# Designing an antibody Fv against a CheW-like domain-containing protein

Our target was a CheW-like domain-containing protein: MDWLMFGSFCVRFVCKGECFNVNWGEVLMLKQKTAGYVNKVVVLDTSTKWIYIGTLVEEDNSFFVLKEVDAFDVSDTALSKQEYVRMVKKDGVAPNRSKALVLKTIVTGITLVEDILI

We started from this Fv, with each chain numbered sequentially: VH: QVQLVQSGAEVKKPGASVKVSCKASGYNFKVYYMNWVRQAPGQGLEWMGWIKPYSGNTNYAQKVQGRVTMTADTSTSTAYMDLRSLRSDDTAVYYCARKTRPQPGERRREMDVWGQGTTVTVSS VL: DIVMTQTPLSLSVTPGQPASISCKSSQSLVDDDGDNLLYWYLQKPGQPPQLLIYEASNRFSGVPDRFSGSGSGTDFTLKISRVEAEDVGIYYCMQLLQPPYTFGQGTKVEIK

The two are predicted to dock like this:
Amino acid sequence: MDWLMFGSFCVRFVCKGECFNVNWGEVLMLKQKTAGYVNKVVVLDTSTKWIYIGTLVEEDNSFFVLKEVDAFDVSDTALSKQEYVRMVKKDGVAPNRSKALVLKTIVTGITLVEDILI
Amino acid sequence: QVQLVQSGAEVKKPGASVKVSCKASGYNFKVYYMNWVRQAPGQGLEWMGWIKPYSGNTNYAQKVQGRVTMTADTSTSTAYMDLRSLRSDDTAVYYCARKTRPQPGERRREMDVWGQGTTVTVSS
Amino acid sequence: DIVMTQTPLSLSVTPGQPASISCKSSQSLVDDDGDNLLYWYLQKPGQPPQLLIYEASNRFSGVPDRFSGSGSGTDFTLKISRVEAEDVGIYYCMQLLQPPYTFGQGTKVEIK
């Protein structure tokens, strides 16, 4: 049974018996529930009227960082939210921003576009 | 780069129909309302209605309700306004106009891009 | 329907002099967010309308700062501090609070 170690420790769960110098900040970042979402198109539902759809690039403690983003008012659009996300799944995002930082405290949900049921 | 290009002028007799086209380019046609506004000679602007291009849902001004049909072809990014049972007081310039989508930092809802206008003349 | 009433319907202005146009709505144009959904357009001869002022008081990009909008609720004003030859045309106020979207009658501005 190999143990996860910090500093000069072996990282058995990651490296199959190879030892690396791992600092605690790097290990903590690997445990985020959204780790598998990076480089994929996500829908960010927010507590505001705004919805953000784009490719998740990275995140820190405060922000999701997206690229190629369409950001708009869900209540004032020619499509229902459901119609829009289904359209994006079929046709892709038509972005109105190349990059956006979205505050995590306003985000109420994150969904991979590929996980949207048609 | 956002552009709306309308079909050419039409001359019609009373009782006929006219179909005006509005070809959109430079933006995602499916996600913006398309409005139609007309202007009789020497008169002000009159809103006729809007269409949601993706669903086909419409909202018509009461004055033209029953005589107008607005449609959209998302494969060609073209909106259409069909006005039937034409009368002489339908003589006007007909405009298509895109309504903006609010976005973070810009809560704008105006008709920001207008077509060049299509003159429809109804004369006996 | 929301009725939009403009006054005056016509202005003849000496170049360089101010002009003022009033727009009154039959009901408040304030939305749930507290914004006034009142818009000013200029239509030059032979052209479609072009936006000057959005949400009562905000100049649209590229609009000279001699244009200013003010007012709230039901009473709105467009001011031109110094009228120039290029300002000739018909000015419309429009509400976007609710369908049917409605315009004022228009104010024709001419140079003396």
């Amino acid at each position: 049974m190999d143990w996860l170690m910090f500093g000069s420790f072996c990282v058995r769960f990651v490296c199959k018996g190879e030892c690396f110098n791992v600092n605690w900040g790097e290990v903590l970042m690997l445990k985020q529930k959204t780790a598998g979402y990076v480089n994929k198109v996500v829908v960010l539902d927010t507590s505001t009227k705004w919805i953000y759809i784009g490719t998740l690039v990275e995140e820190d403690n405060s922000f999701f960082v997206l690229k190629e983003v369409d950001a708009f008012d869900v209540s004032d659009t020619a499509l229902s939210k459901q119609e829009y996300v289904r359209m994006v799944k079929k046709d892709g995002v038509a972005p109105n921003r190349s990059k956006a930082l979205v505050l995590k405290t306003i985000v109420t949900g994150i969904t991979l576009v590929e996980d949207i049921l048609i | 780069q956002v552009q709306l290009v309308q079909s050419g002028a039409e001359v019609k007799k009373p009782g006929a129909s006219v179909k005006v086209s509005c070809k959109a380019s430079g933006y995602n046609f499916k996600v913006y309302y398309m409005n139609w506004v007309r202007q009789a000679p020497g008169q002000g602007l009159e809103w006729m209605g809007w269409i949601k291009p993706y669903s086909g849902n419409t909202n018509y001004a009461q004055k033209v309700q029953g005589r107008v049909t607005m449609t959209a072809d998302t494969s060609t990014s073209t909106a259409y306004m069909d006005l039937r049972s034409l009368r002489s007081d339908d003589t006007a310039v007909y405009y298509c106009a895109r309504k903006t989508r609010p976005q973070p930092g810009e809560r704008r809802r105006e008709m920001d891009v207008w077509g060049q206008g299509t003159t429809v003349t109804v004369s006996s | 329907d929301i009725v939009m009433t403009q006054t005056p319907l016509s202005l003849s202005v000496t170049p360089g002099q101010p002009a003022s146009i009033s727009c009154k709505s039959s009901q408040s144009l304030v939305d749930d967010d507290g914004d006034n959904l009142l818009y000013w357009y200029l239509q030059k001869p032979g052209q479609p309308p072009q936006l000057l002022i959005y949400e009562a008081s905000n100049r649209f990009s590229g609009v000279p700062d001699r244009f200013s909008g003010s007012g709230s609720g039901t009473d709105f004003t467009l001011k031109i501090s110094r009228v120039e030859a290029e300002d000739v045309g018909i000015y419309y106020c429009m509400q976007l609070l609710q369908p049917p979207y409605t315009f004022g009658q228009g104010t024709k501005v001419e140079i003396k």

All structures and binding outcomes here were computed, and none was measured in an experiment.

## CDR-H3 and CDR-H1

The first mutant, heavy Pro104Thr in CDR-H3, was a far poorer predicted binder than the starting design. The proline had nestled against target Trp50, Tyr52, Ala71 and Arg97, with a backbone hydrogen bond to that arginine. With threonine, the model could not place the antibody reliably. The rigid ring probably both fitted this aromatic patch and held the loop in shape.

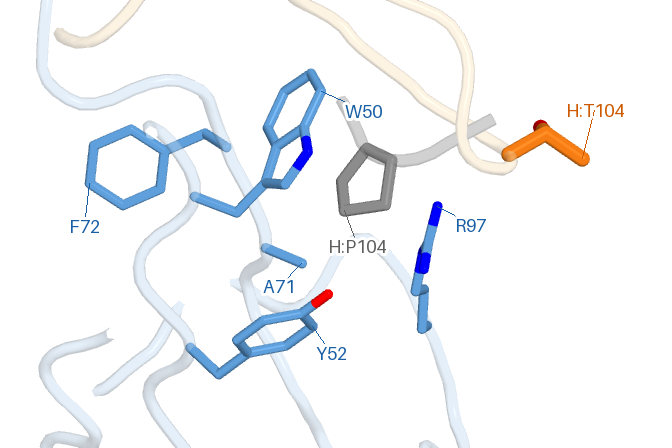
Heavy Pro104Thr is laid onto the earlier pose near target Trp50, Tyr52 and Arg97, with the old side chain gray, the new one orange and target residues blue. Only one of the repeated predictions is pictured each time, with dashes for its possible hydrogen bonds; the text goes by what most predictions agree on, which may be fewer bonds.

Next came heavy Asn28Ser and Tyr33Phe in CDR-H1, which together were predicted to strengthen binding. Serine only grazed target Ala94, where asparagine had packed, while phenylalanine kept tyrosine's contacts with target Thr77 and Ala78, suggesting that the hydroxyl was dispensable. CDR-H3 lost some packing, so the contacts did not explain the gain. This mutant became the incumbent, the design on which we built.

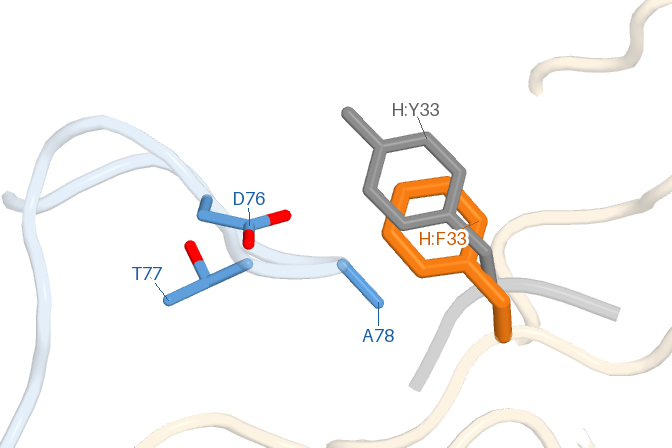
Heavy Tyr33Phe is shown beside target Asp76, Thr77 and Ala78.

With heavy Val31Leu and Pro104Arg, the antibody was predicted to bind far more weakly than the incumbent. Valine had rested against target Leu79 and the helical residues Tyr84 and Met87, but the mutant gave no dependable complex to inspect. Losing the proline may have been enough, leaving leucine's effect unknown.

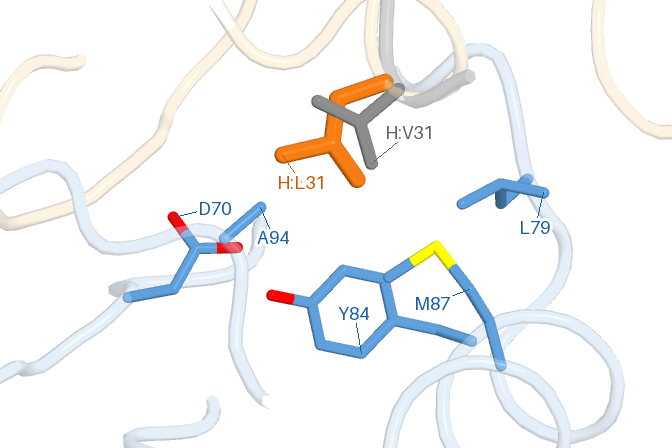
Heavy Val31Leu is laid onto the earlier pose near target Leu79, Tyr84 and Met87.

## CDR-H2 and the middle of CDR-H3

Pairing heavy Lys52Phe in CDR-H2 with heavy Gln103Ser in CDR-H3 gave a better predicted binder. Lysine had packed only against target Ala78, whereas phenylalanine covered Thr77, Ala78 and Leu79, an uncharged stretch that plausibly suited a ring. Serine preserved glutamine's hydrogen bond to target Arg97.

Among other shifts, heavy Tyr54 and Arg101 gained hydrogen bonds to target Asp91 and Tyr84, respectively, while heavy Lys99 lost its salt bridge to target Asp76. We could not divide the credit, and both substitutions entered the incumbent.

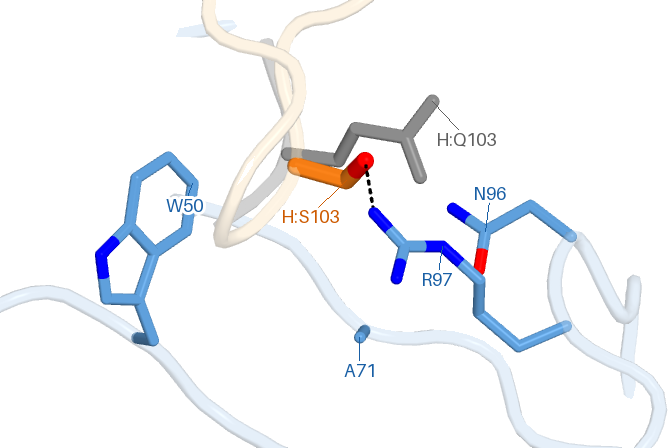
Heavy Gln103Ser is shown with target Trp50, Asn96 and Arg97.

For heavy Pro104Glu, the predicted effect was strongly negative. Proline's packing on target Trp50, Tyr52 and Ala71 gave way to an uncertain binding geometry. A flexible, charged side chain was presumably a poor match for that largely nonpolar surface.

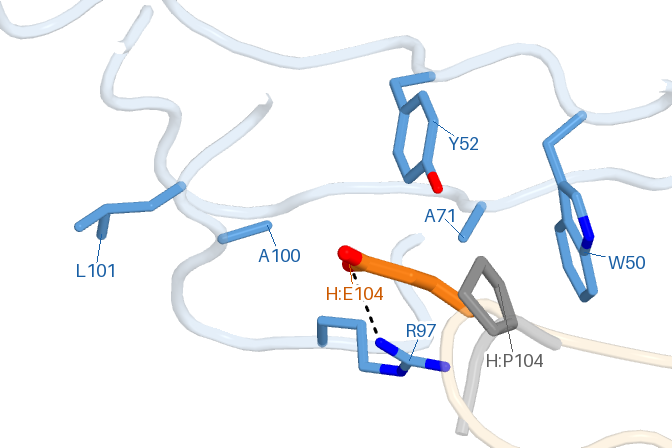
Heavy Pro104Glu is shown with target Trp50, Tyr52, Ala71 and Arg97.

Heavy Phe52Thr made the antibody much less likely to bind, by the model. No reliable pose emerged once the ring covering target Thr77 through Leu79 was gone. Lysine had been tolerated here, so threonine may simply have been too short to reach that loop.

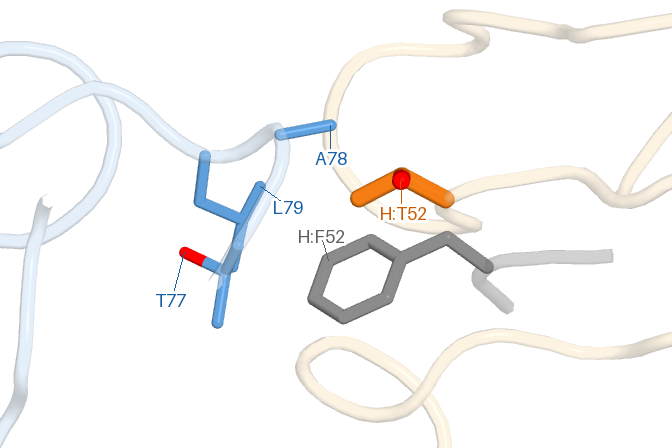
Heavy Phe52Thr appears beside target Thr77, Ala78 and Leu79.

Heavy Pro104Phe was predicted to weaken binding sharply. An aromatic side chain might have seemed a natural partner for proline's neighbors, target Trp50 and Tyr52, yet the model found no convincing complex. That pointed to proline's compact shape and backbone constraint mattering more than hydrophobicity alone.

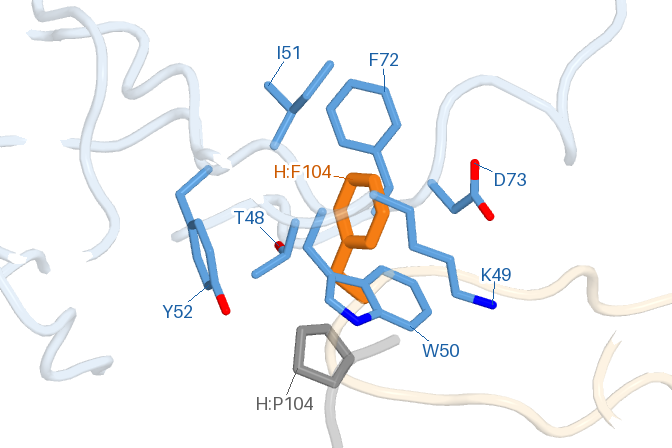
Heavy Pro104Phe is laid onto the earlier pose near target Trp50, Tyr52 and Phe72.

## CDR-H3 along the target's charged residues

The heavy Pro102Ser mutant was predicted to bind more tightly. Proline had packed against target Trp50 and Asp76. Serine kept the Trp50 contact, hydrogen-bonded to Asp76 through both side chain and backbone, and restored a backbone bond to target Asp73 seen in the starting design. Heavy Arg109 also gained a salt bridge to Asp73. The acidic loop probably welcomed the hydroxyl and backbone NH that proline lacked, and serine joined the incumbent.

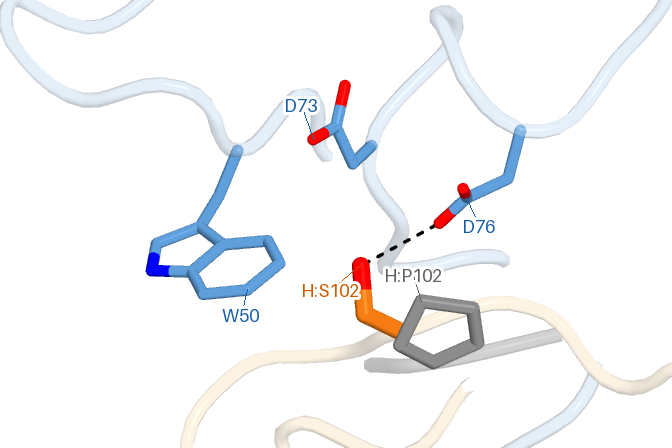
Heavy Pro102Ser is shown with target Trp50, Asp73 and Asp76.

Heavy Arg101Lys with Ser103Thr produced a poorer predicted binder. Lysine retained arginine's contacts, including the salt bridge to target Asp70 and the hydrogen bond to target Tyr84. Threonine lost serine's bond to target Arg97, and heavy Tyr54 lost its bond to target Asp91. Threonine's extra methyl may have misdirected its hydroxyl, although neither substitution was tested alone.

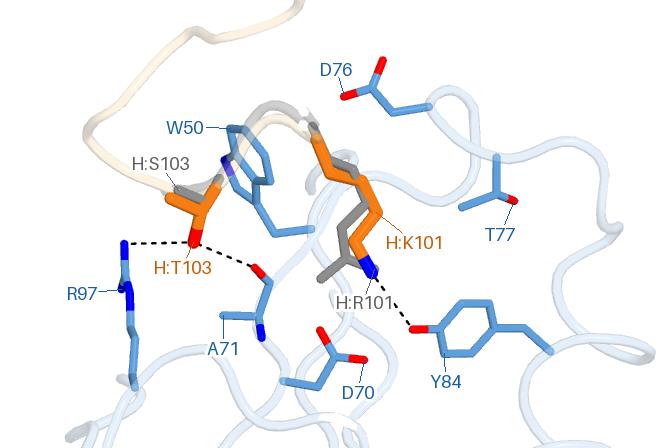
Heavy Arg101Lys and Ser103Thr appear with target Asp70, Tyr84 and Arg97.

Heavy Arg107Tyr left predicted binding about the same, and the incumbent stayed. The substitution removed a positive charge near target Lys49, but tyrosine found no lasting contact. The bond from heavy Tyr54 to target Asp91 disappeared here too, suggesting that it was not essential.

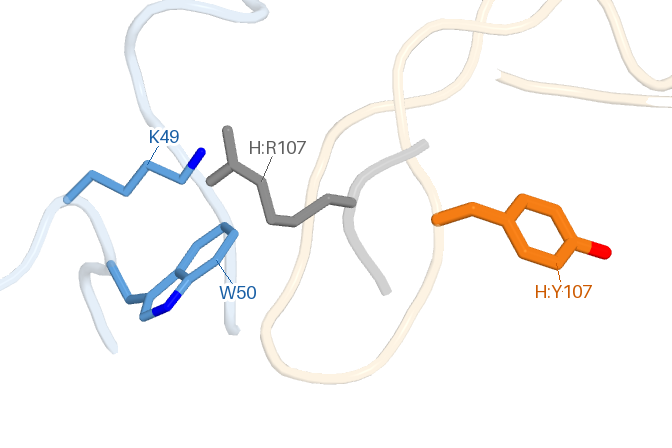
Heavy Arg107Tyr is shown near target Lys49 and Trp50.

## CDR-H2 and the length of CDR-H3

In CDR-H2, heavy Ser55Phe had a negative predicted effect. Serine had only brushed target Ala78 and Leu79, and phenylalanine packed against Leu79. However, heavy Asn57 lost its contact with Ala78, and heavy Tyr54 its hydrogen bond. The added bulk may have displaced its neighbors.

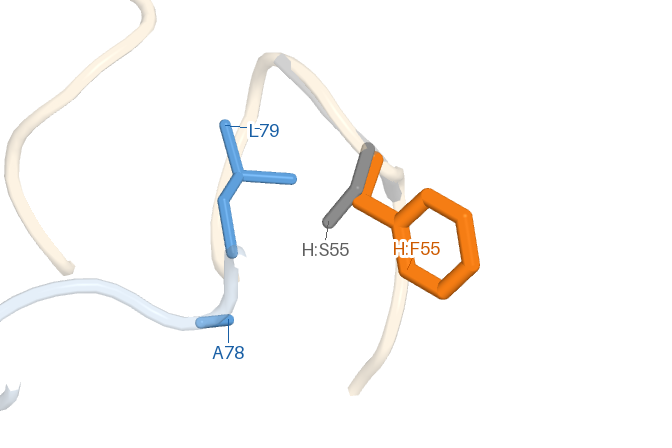
Heavy Ser55Phe appears beside target Ala78 and Leu79.

Combining heavy Ser55Arg and Ser103Arg was predicted to weaken binding greatly. Heavy Arg55 gained a salt bridge to target Glu83 and a hydrogen bond to the backbone of target Ala78. Heavy Arg103 traded serine's bond to target Arg97 for one to the backbone of target Asn96, bringing two positive charges together. Heavy Ser102 also lost its backbone bond to target Asp73. Repulsion and loop distortion plausibly outweighed the new contacts.

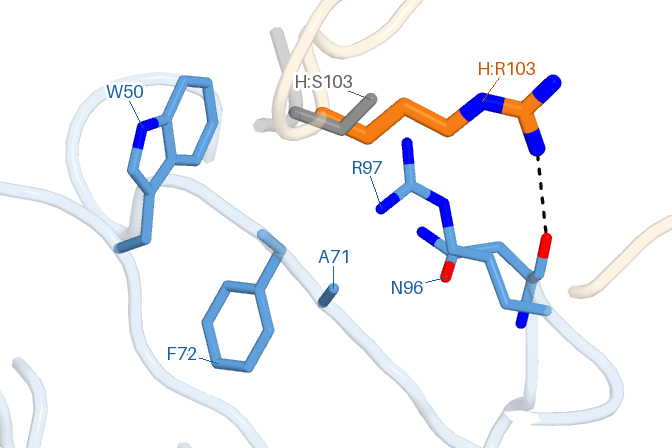
Heavy Ser103Arg is shown with target Trp50, Asn96 and Arg97.

A mutant carrying heavy Arg101Leu and Arg107Tyr was far less likely to bind, by the model, and had no trustworthy pose. Since Arg107Tyr alone had been neutral, suspicion fell on leucine, whose side chain could supply neither the salt bridge to target Asp70 nor the hydrogen bond to target Tyr84.

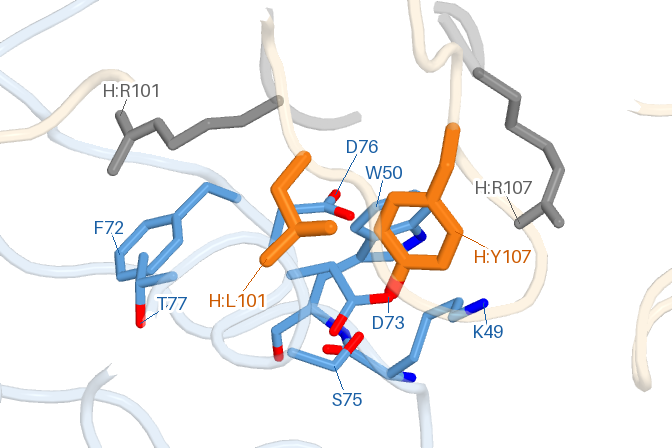
Heavy Arg101Leu and Arg107Tyr are laid onto the earlier pose near target Lys49, Trp50, Phe72 and Asp76.

With heavy Arg101Lys and Ser103Arg, we obtained a much poorer predicted binder. Lysine kept the polar links to target Asp70 and Tyr84 but lost packing on target Phe72. Heavy Arg103 again sat close to target Arg97 without serine's hydrogen bond, and heavy Ser102 again lost its bond to target Asp73. The recurrence implicated Arg103 without isolating it.

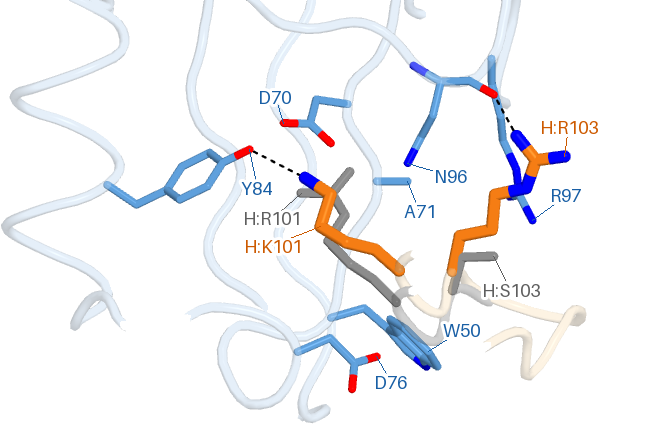
Heavy Arg101Lys and Ser103Arg appear with target Asp70, Tyr84, Asn96 and Arg97.

## The whole interface

The best design carried heavy Asn28Ser, Tyr33Phe, Lys52Phe, Pro102Ser and Gln103Ser, and was a far better predicted binder than the start: VH: QVQLVQSGAEVKKPGASVKVSCKASGYSFKVYFMNWVRQAPGQGLEWMGWIFPYSGNTNYAQKVQGRVTMTADTSTSTAYMDLRSLRSDDTAVYYCARKTRSSPGERRREMDVWGQGTTVTVSS VL: DIVMTQTPLSLSVTPGQPASISCKSSQSLVDDDGDNLLYWYLQKPGQPPQLLIYEASNRFSGVPDRFSGSGSGTDFTLKISRVEAEDVGIYYCMQLLQPPYTFGQGTKVEIK

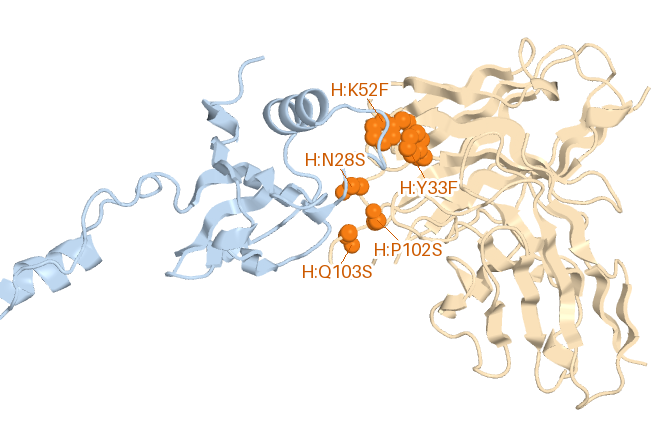
The final complex shows the target in pale blue and the binder in pale orange, with side chains that differ from the start as orange spheres.

So what did this target want? In heavy CDR-H3, the predictions favored arginine at 101 facing target Asp70, serine at 102 bonding to the acidic loop, a neutral hydrogen-bonding serine at 103 for target Arg97, and proline at 104 against target Trp50 and Tyr52. They also favored phenylalanine at heavy 52, beside an aromatic ring at heavy 33, over target Thr77 and Ala78. Salt bridges from heavy Arg109 to target Asp73 and Asp76, and from light Asp33 to target Lys49, were present but never directly tested.

The predictions argued against replacing heavy Pro104, shortening heavy 52 to threonine or crowding heavy 55 with a ring. On the less direct evidence of paired substitutions, they also favored keeping a positive charge at heavy 101 and avoiding one at heavy 103.